# Side-chain replacements in a minibinder against an Atribacteria phosphatase-domain protein

The target was a tyrosine specific protein phosphatases domain-containing protein from Atribacteria.

Target sequence: MSACHKNPTVLFGKLYLCGLSGWEKLVEEGVEVLVPLDHLPGGVWELGFRGEIMYIPILDGYILPEDVLEHYVNVLIKRLEEGKRVGVFCIGGHGRTGYLAGALLYTWRDIKDPIAYLRENYCPYAVETNVQVEALMHYTGEPGLSKYLR

Starting binder sequence: MSERAKEIMEEIENGEYFWESEDGKIKIYAKQLPNGVYRSIIETPYYIRINYADTAEEIAEVVDEFLDEQ

Folding the sequences together gives this model.
């Protein structure tokens, strides 16, 4: 695996996306809300972090129940609308990061094809599995996302 | 600051704060760490929220806001 996403990508000035190798840079850049999707990193407060960690463990390649996804999206949008910077990361930064970011972009920024947006503006491999694509199809109500199924 | 937030803040300053929902599925812990930083942990069946701040007041407000959302 390459060292992809060791430098966070910033979308709309507030939404930071990366892989695990970039999580310390989120703290260095002053991100106020960290959203780890794999394991909870240790020693965050020793790096000078002050803010919120929203730990949302998702199995690699998998998804959240839709009501749970909707809850997290709404909470994170509240943080973004309050002017806070939010950083989302998993191990690789592609599948799970793209899945949650896709739901956020649809809901927060009204981006109807969030998979295309992420693949053009973040990572060409964003949203990794058919399960994740199908979950985004159901969450958004956009049947056109079926073009990303393999 | 609400009266509940003031009570939470006082409990943190006097040791630590703990709260558990009636069904036991949500637990909240808040205390001051050895280096002086304040921390809350909110555990639910689906996620864990952790906050780090420089004052007990900030942590008490985070906890109080969460309790209002429930």
């Amino acid at each position: 695996m390459s060292a992809c996403h060791k430098n966070p990508t910033v979308l709309f000035g507030k939404l930071y996306l990366c892989g695990l190798s970039g999580w310390e840079k989120l703290v260095e850049e002053g991100v106020e809300v960290l959203v780890p999707l794999d394991h909870l990193p240790g020693g965050v407060w020793e790096l000078g972090f002050r803010g919120e960690i929203m730990y949302i463990p998702i199995l690699d390649g998998y998804i959240l129940p839709e009501d749970v996804l909707e809850h997290y999206v709404n909470v994170l949008i509240k943080r973004l609308e309050e002017g806070k910077r939010v950083g989302v990361f998993c191990i690789g930064g592609h599948g799970r990061t793209g899945y949650l970011a896709g739901a956020l972009l649809y809901t927060w920024r009204d981006i109807k094809d969030p998979i295309a947006y992420l693949r053009e503006n973040y990572c060409p491999y964003a949203v990794e599995t058919n399960v994740q694509v199908e979950a985004l199809m159901h969450y958004t109500g956009e049947p056109g996302l079926s073009k990303y199924l393999r | 600051m609400s009266e509940r937030a003031k009570e939470i803040m006082e409990e943190i300053e006097n040791g630590e704060y703990f709260w558990e929902s009636e069904d036991g599925k949500i637990k909240i812990y808040a205390k001051q760490l050895p280096n002086g930083v304040y921390r809350s942990i909110i555990e639910t069946p689906y996620y864990i929220r952790i906050n780090y701040a420089d004052t007990a007041e900030e942590i008490a407000e985070v906890v109080d806001e969460f309790l209002d959302e429930q």

Every structure described here, and every gain, loss or lack of change in binding, was computed rather than measured.

## Design 1: N51->K

The starting binder served as the first template, the best design so far against which each replacement was judged. Its N51, on the fourth strand, lay against target E52 and was replaced with lysine. Predicted binding was weaker. The lysine touched target G51 instead and formed no salt bridge with E52, so its charge apparently brought nothing to offset the lost contact.

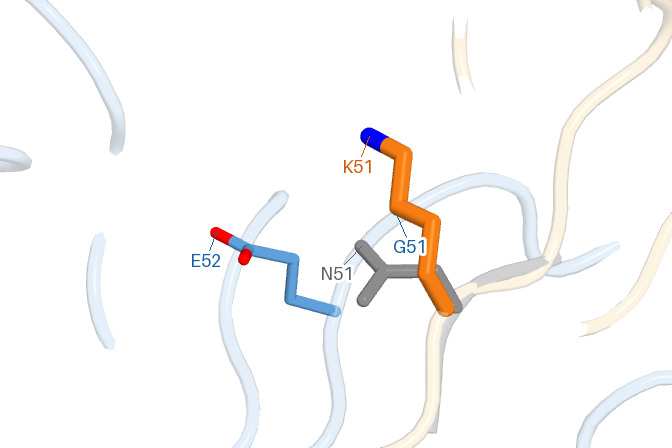
Binder N51->K beside target G51 and E52, with the old side chain in gray, the new one in orange and target residues in blue. Each close-up shows one of several predicted models, with close polar atoms joined by dashes; the text goes by what most predictions agree on, which may be fewer bonds.

## Design 2: N51->R

Arginine took the place of the same asparagine next to target E52. This design had weaker predicted binding than the template. The arginine touched target G51 and E52 and hydrogen-bonded to the G51 backbone. Binder V37 and D54 gained contact with target W45, but V37 left target R50, and binder Y52 lost both target F49 and its backbone bond to G51. The long side chain may have unsettled its neighbors.

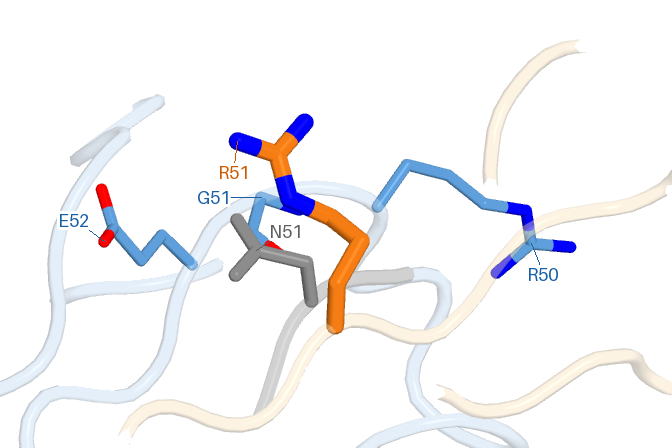
Binder N51->R with target R50, G51 and E52.

## Design 3: V37->W

V37, on the binder's third strand, rested against target R50 and was changed to tryptophan. Predicted binding became much weaker. The complex could not be modelled reliably, so the new contacts were unknown, though the large ring plausibly needed more room than the site offered.

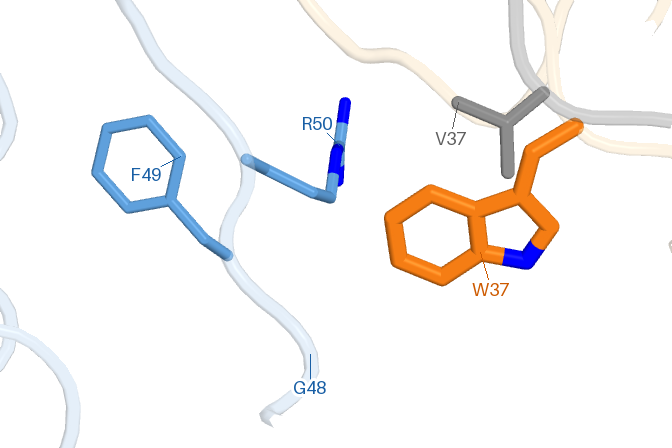
Binder V37->W with target G48, F49 and R50.

## Design 4: R49->Y

Binder R49, on the fourth strand, formed a salt bridge with target E52, touched target M54 and sat near the like charge of target R79. With tyrosine there, predicted binding weakened. The ring kept the M54 contact and removed the charge repulsion, but offered E52 no polar partner, which may have been the cost.

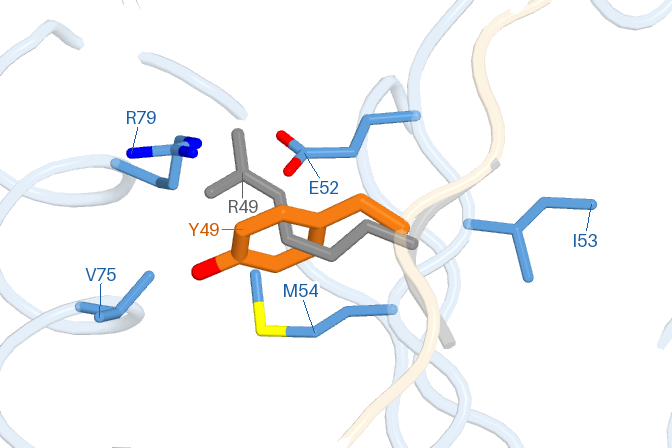
Binder R49->Y with target E52, I53, M54, V75 and R79.

## Design 5: E69->Y

In the binder's second helix, E69 made a salt bridge with target K78 and was replaced with tyrosine. The result was weaker predicted binding. The tyrosine only grazed K78, suggesting that the negative charge had been what mattered.

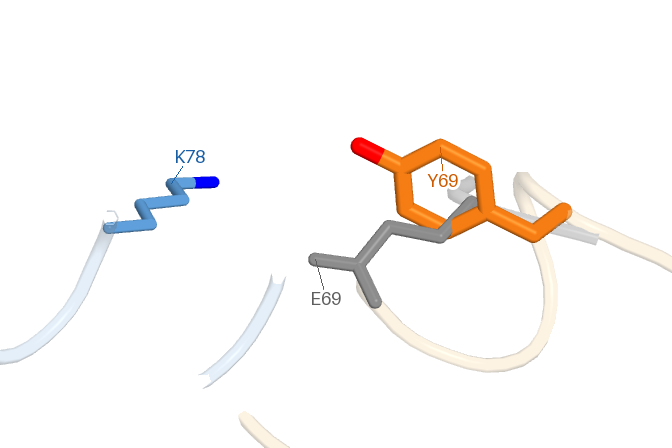
Binder E69->Y with target K78.

## Design 6: I50->D

Binder I50, on the fourth strand, pressed its side chain against target L40 while its backbone hydrogen-bonded to target I53. Aspartate here made predicted binding far weaker. The backbone bond survived, but the L40 contact disappeared. A carboxylate is costly to strip of water, and probably suited this nonpolar spot poorly.

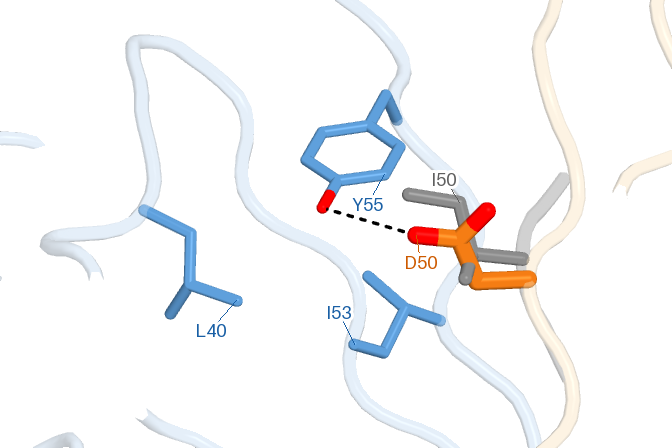
Binder I50->D with target L40, I53 and Y55.

## Design 7: D54->E

D54, in a binder loop, lay against target R50 and formed a salt bridge with it. Lengthening it to glutamate gave weaker predicted binding. The salt bridge remained without the close packing, so the extra methylene may have fitted less well even though the charge was unchanged.

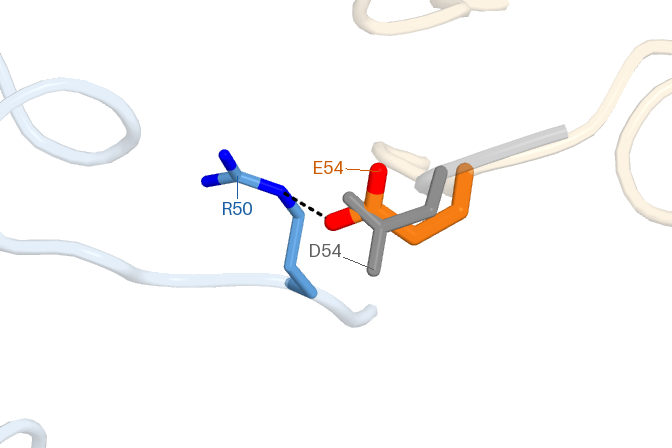
Binder D54->E with target R50.

## Design 8: Y47->D

Binder Y47, on the fourth strand, touched target H71 and Y72, and its backbone hydrogen-bonded to Y72. Replacing it with aspartate left predicted binding about the same, and the template stayed. The aspartate lost H71 but still touched and hydrogen-bonded to Y72. Binder Y46 also gained contact with Y72, while binder R49 lost its salt bridge to target E52. These gains and losses may have roughly cancelled.

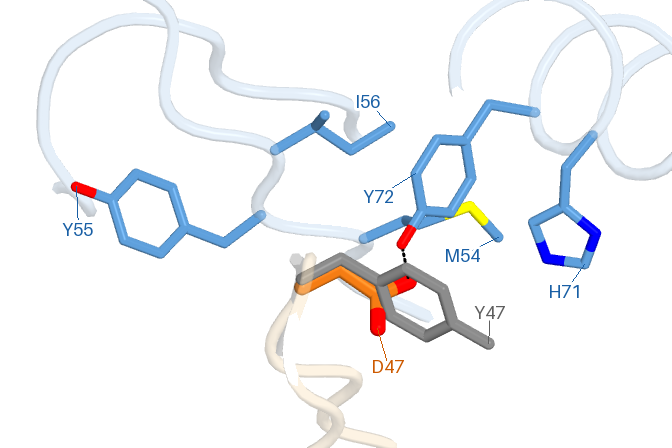
Binder Y47->D with target M54, Y55, I56, H71 and Y72.

## Design 9: Y52->Q

The ring of binder Y52, on the fourth strand, met target W45 and F49, and its backbone bonded to target G51. When glutamine replaced it, predicted binding was weaker. The backbone bond and the W45 contact persisted, but F49 was lost. A slender polar side chain probably covered this aromatic patch less well than a ring.

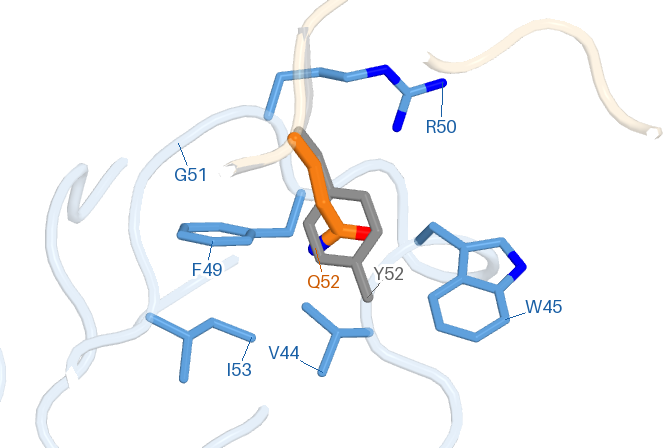
Binder Y52->Q with target V44, W45, F49, R50, G51 and I53.

## Design 10: N51->L

Binder N51, which lay against target E52, was changed to leucine, a nonpolar residue of similar size. Predicted binding came out weaker. Leucine made only glancing contact with target G51 and E52. Taken with lysine and arginine, this suggested that the compact polar amide fitted here better than longer or greasier side chains.

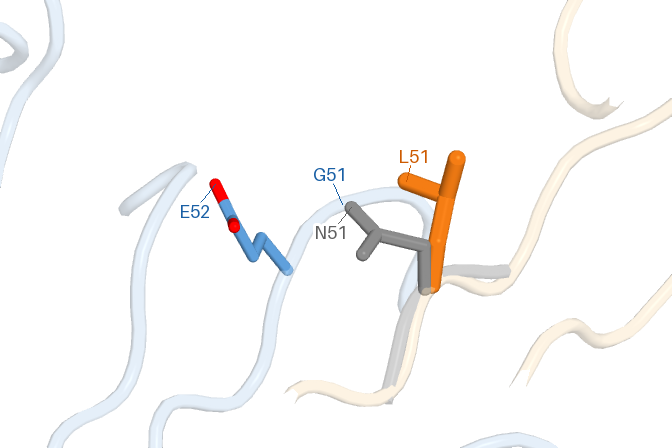
Binder N51->L with target G51 and E52.

## Design 11: I50->L

Leucine replaced binder I50, which touched target L40 and shared a backbone bond with target I53. Predicted binding was essentially unchanged, and the replacement was not kept. Leucine preserved both interactions and also leaned on I53. Set beside the aspartate result, this implied that nonpolar character mattered more than the exact branching.

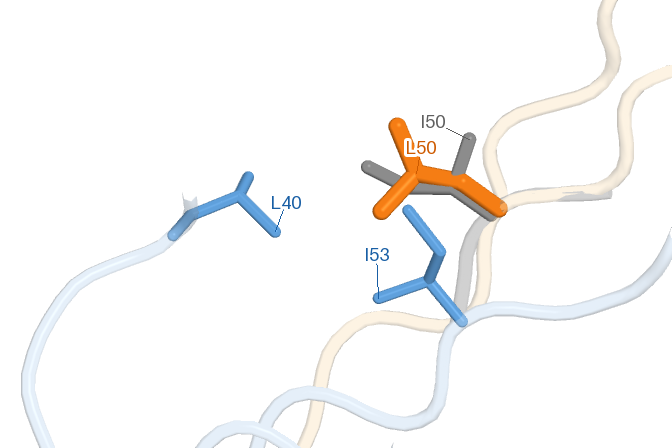
Binder I50->L with target L40 and I53.

## Design 12: I48->T

Binder I48, on the fourth strand, lay against target Y55 and paired with it through the backbone. Threonine in its place made predicted binding stronger, and this design became the template. Both interactions were retained, so the contacts did not explain the gain. Threonine keeps the beta-branching that suits a strand, and its smaller, more polar side chain may have been more comfortable here.

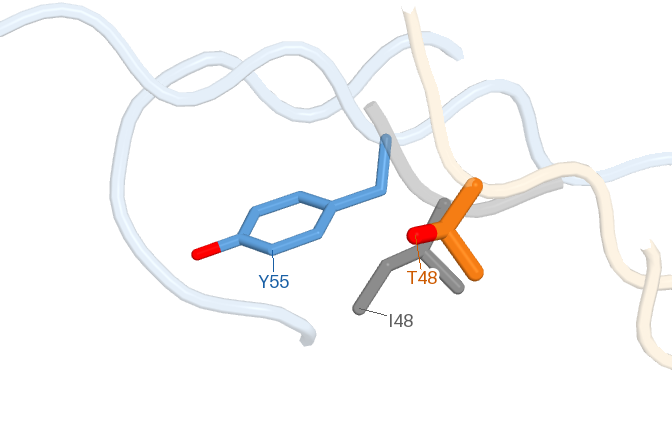
Binder I48->T with target Y55.

## Design 13: V37->W

On the template carrying T48, binder V37 still touched target R50 and was again replaced with tryptophan. Predicted binding was far weaker. The ring reached target W45 as well as R50, but binder Y46 lost its backbone bond to target Y72, binder Y47 lost target M54, and binder Y52 lost target F49. Such scattered losses suggested that the bulk had shifted the binder.

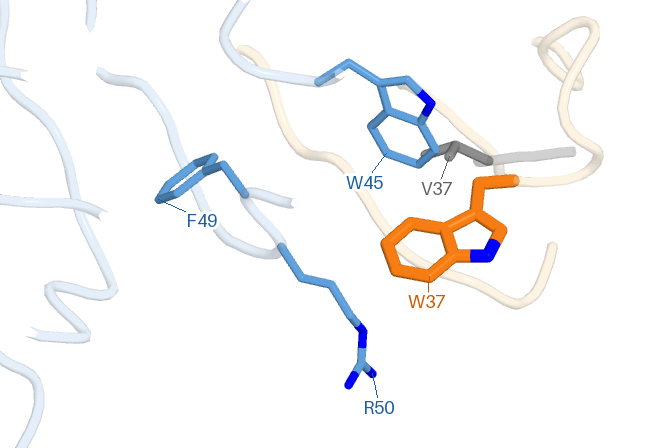
Binder V37->W with target W45, F49 and R50.

## Design 14: R49->S

In the template, binder R49 formed a salt bridge with target E52 while lying close to target R79. Changing it to serine strengthened predicted binding, and the new template carried both T48 and S49. Serine hydrogen-bonded to E52, although binder Y46 lost its backbone bond to target Y72. Both serine and the earlier tyrosine removed the repulsion from R79, but only serine kept a polar link to E52, which may explain their different outcomes.

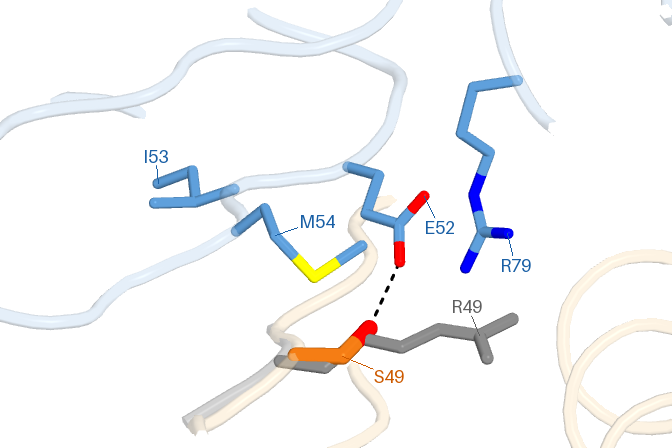
Binder R49->S with target E52, I53, M54 and R79.

## Design 15: D54->E

Binder D54, still resting on target R50 and salt-bridged to it, was changed to glutamate on this template. Predicted binding was again weaker. This time both interactions remained, so lost packing could not account for both glutamate results. The longer, more flexible side chain may simply have held the arginine less favorably.

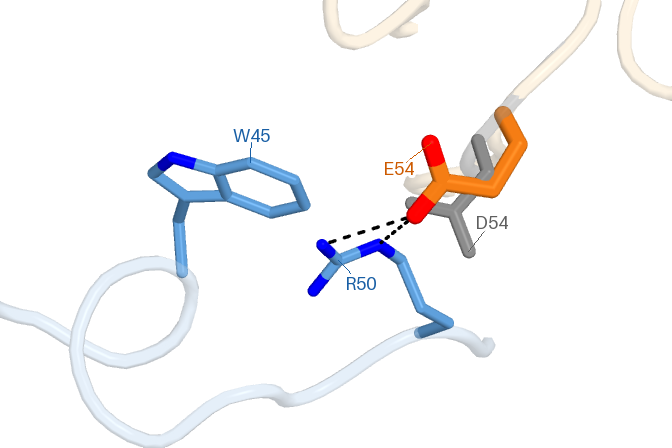
Binder D54->E with target W45 and R50.

## Design 16: D54->H

Histidine replaced the same binder aspartate, the salt-bridge partner of target R50. Much weaker predicted binding followed. The histidine left R50 and lay against target W45, while binder L33 and N35 lost W45 and binder V37 lost R50. Removing the negative charge and adding a ring apparently disrupted this whole corner of the interface.

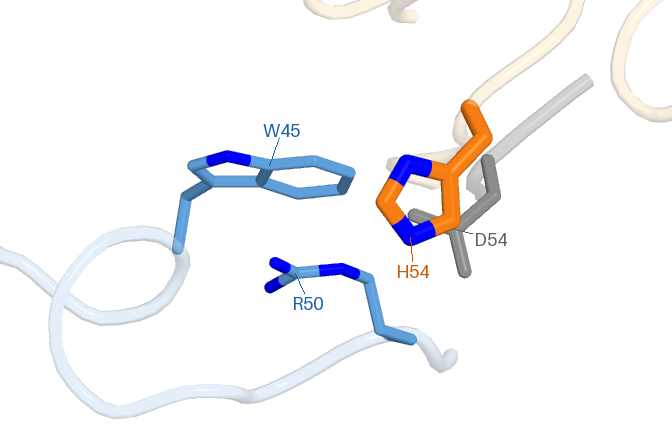
Binder D54->H with target W45 and R50.

## Design 17: L33->M

L33, on the binder's second strand, touched target W45 and was replaced with methionine. Predicted binding stayed about level, so the template was retained. Methionine kept the W45 contact, though binder N35 lost its own. Either nonpolar side chain seemed able to cover this part of the tryptophan.

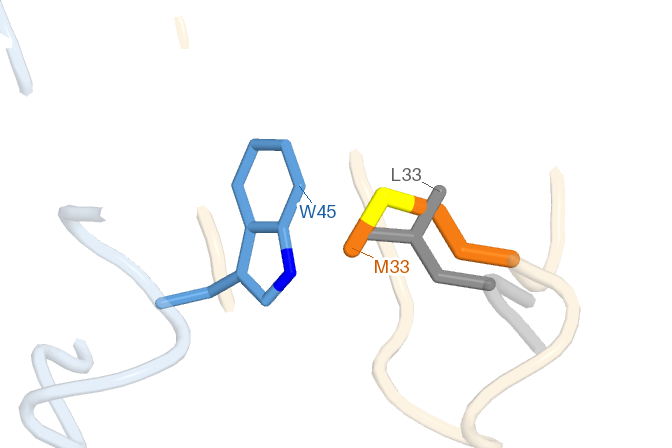
Binder L33->M with target W45.

## The final design

The best design overall was design 14, carrying I48->T and R49->S. Its predicted binding was much stronger than that of the starting binder, and its interface was modelled with confidence.

Final binder sequence: MSERAKEIMEEIENGEYFWESEDGKIKIYAKQLPNGVYRSIIETPYYTSINYADTAEEIAEVVDEFLDEQ

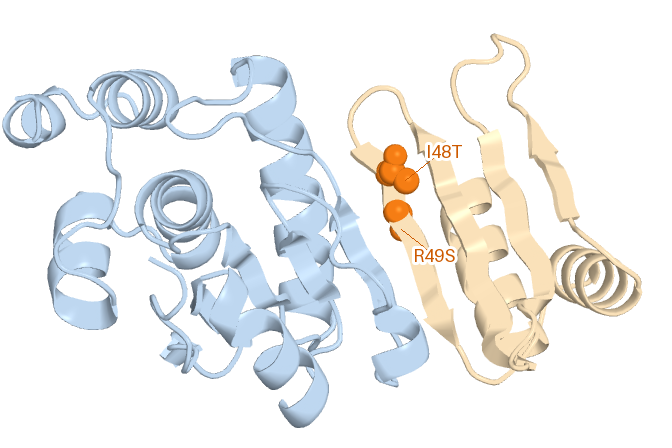
The whole final complex, with the target in pale blue, the binder in pale orange and the side chains that differ from the start as orange spheres.

## What the predictions favored for this target

The core of the modelled interface was strand pairing, with the backbones of binder T48, I50 and Y52 bonded to target Y55, I53 and G51, respectively. Along this binder strand, the predictions favored threonine over isoleucine at 48, a small hydrogen-bonding residue at 49 facing target E52, and asparagine at 51. They also favored isoleucine or leucine at 50 against target L40, and an aromatic ring at 52 against target V44, W45 and F49.

Around the strand, the predictions favored acidic partners for the target's basic residues: aspartate at binder 54 for R50, and glutamate at binder 69 for K78. Compact valine suited binder 37, while leucine or methionine served at binder 33 against target W45. Binder Y46 and Y47 covered the target helix bearing V68, H71, Y72 and V75, although position 47 tolerated aspartate.

The changes to avoid most, judging by predicted binding, were tryptophan at binder 37, aspartate at 50 and histidine at 54. Smaller penalties came from tyrosine at 49 or 69, lysine, arginine or leucine at 51, glutamine at 52, and even the conservative step to glutamate at 54.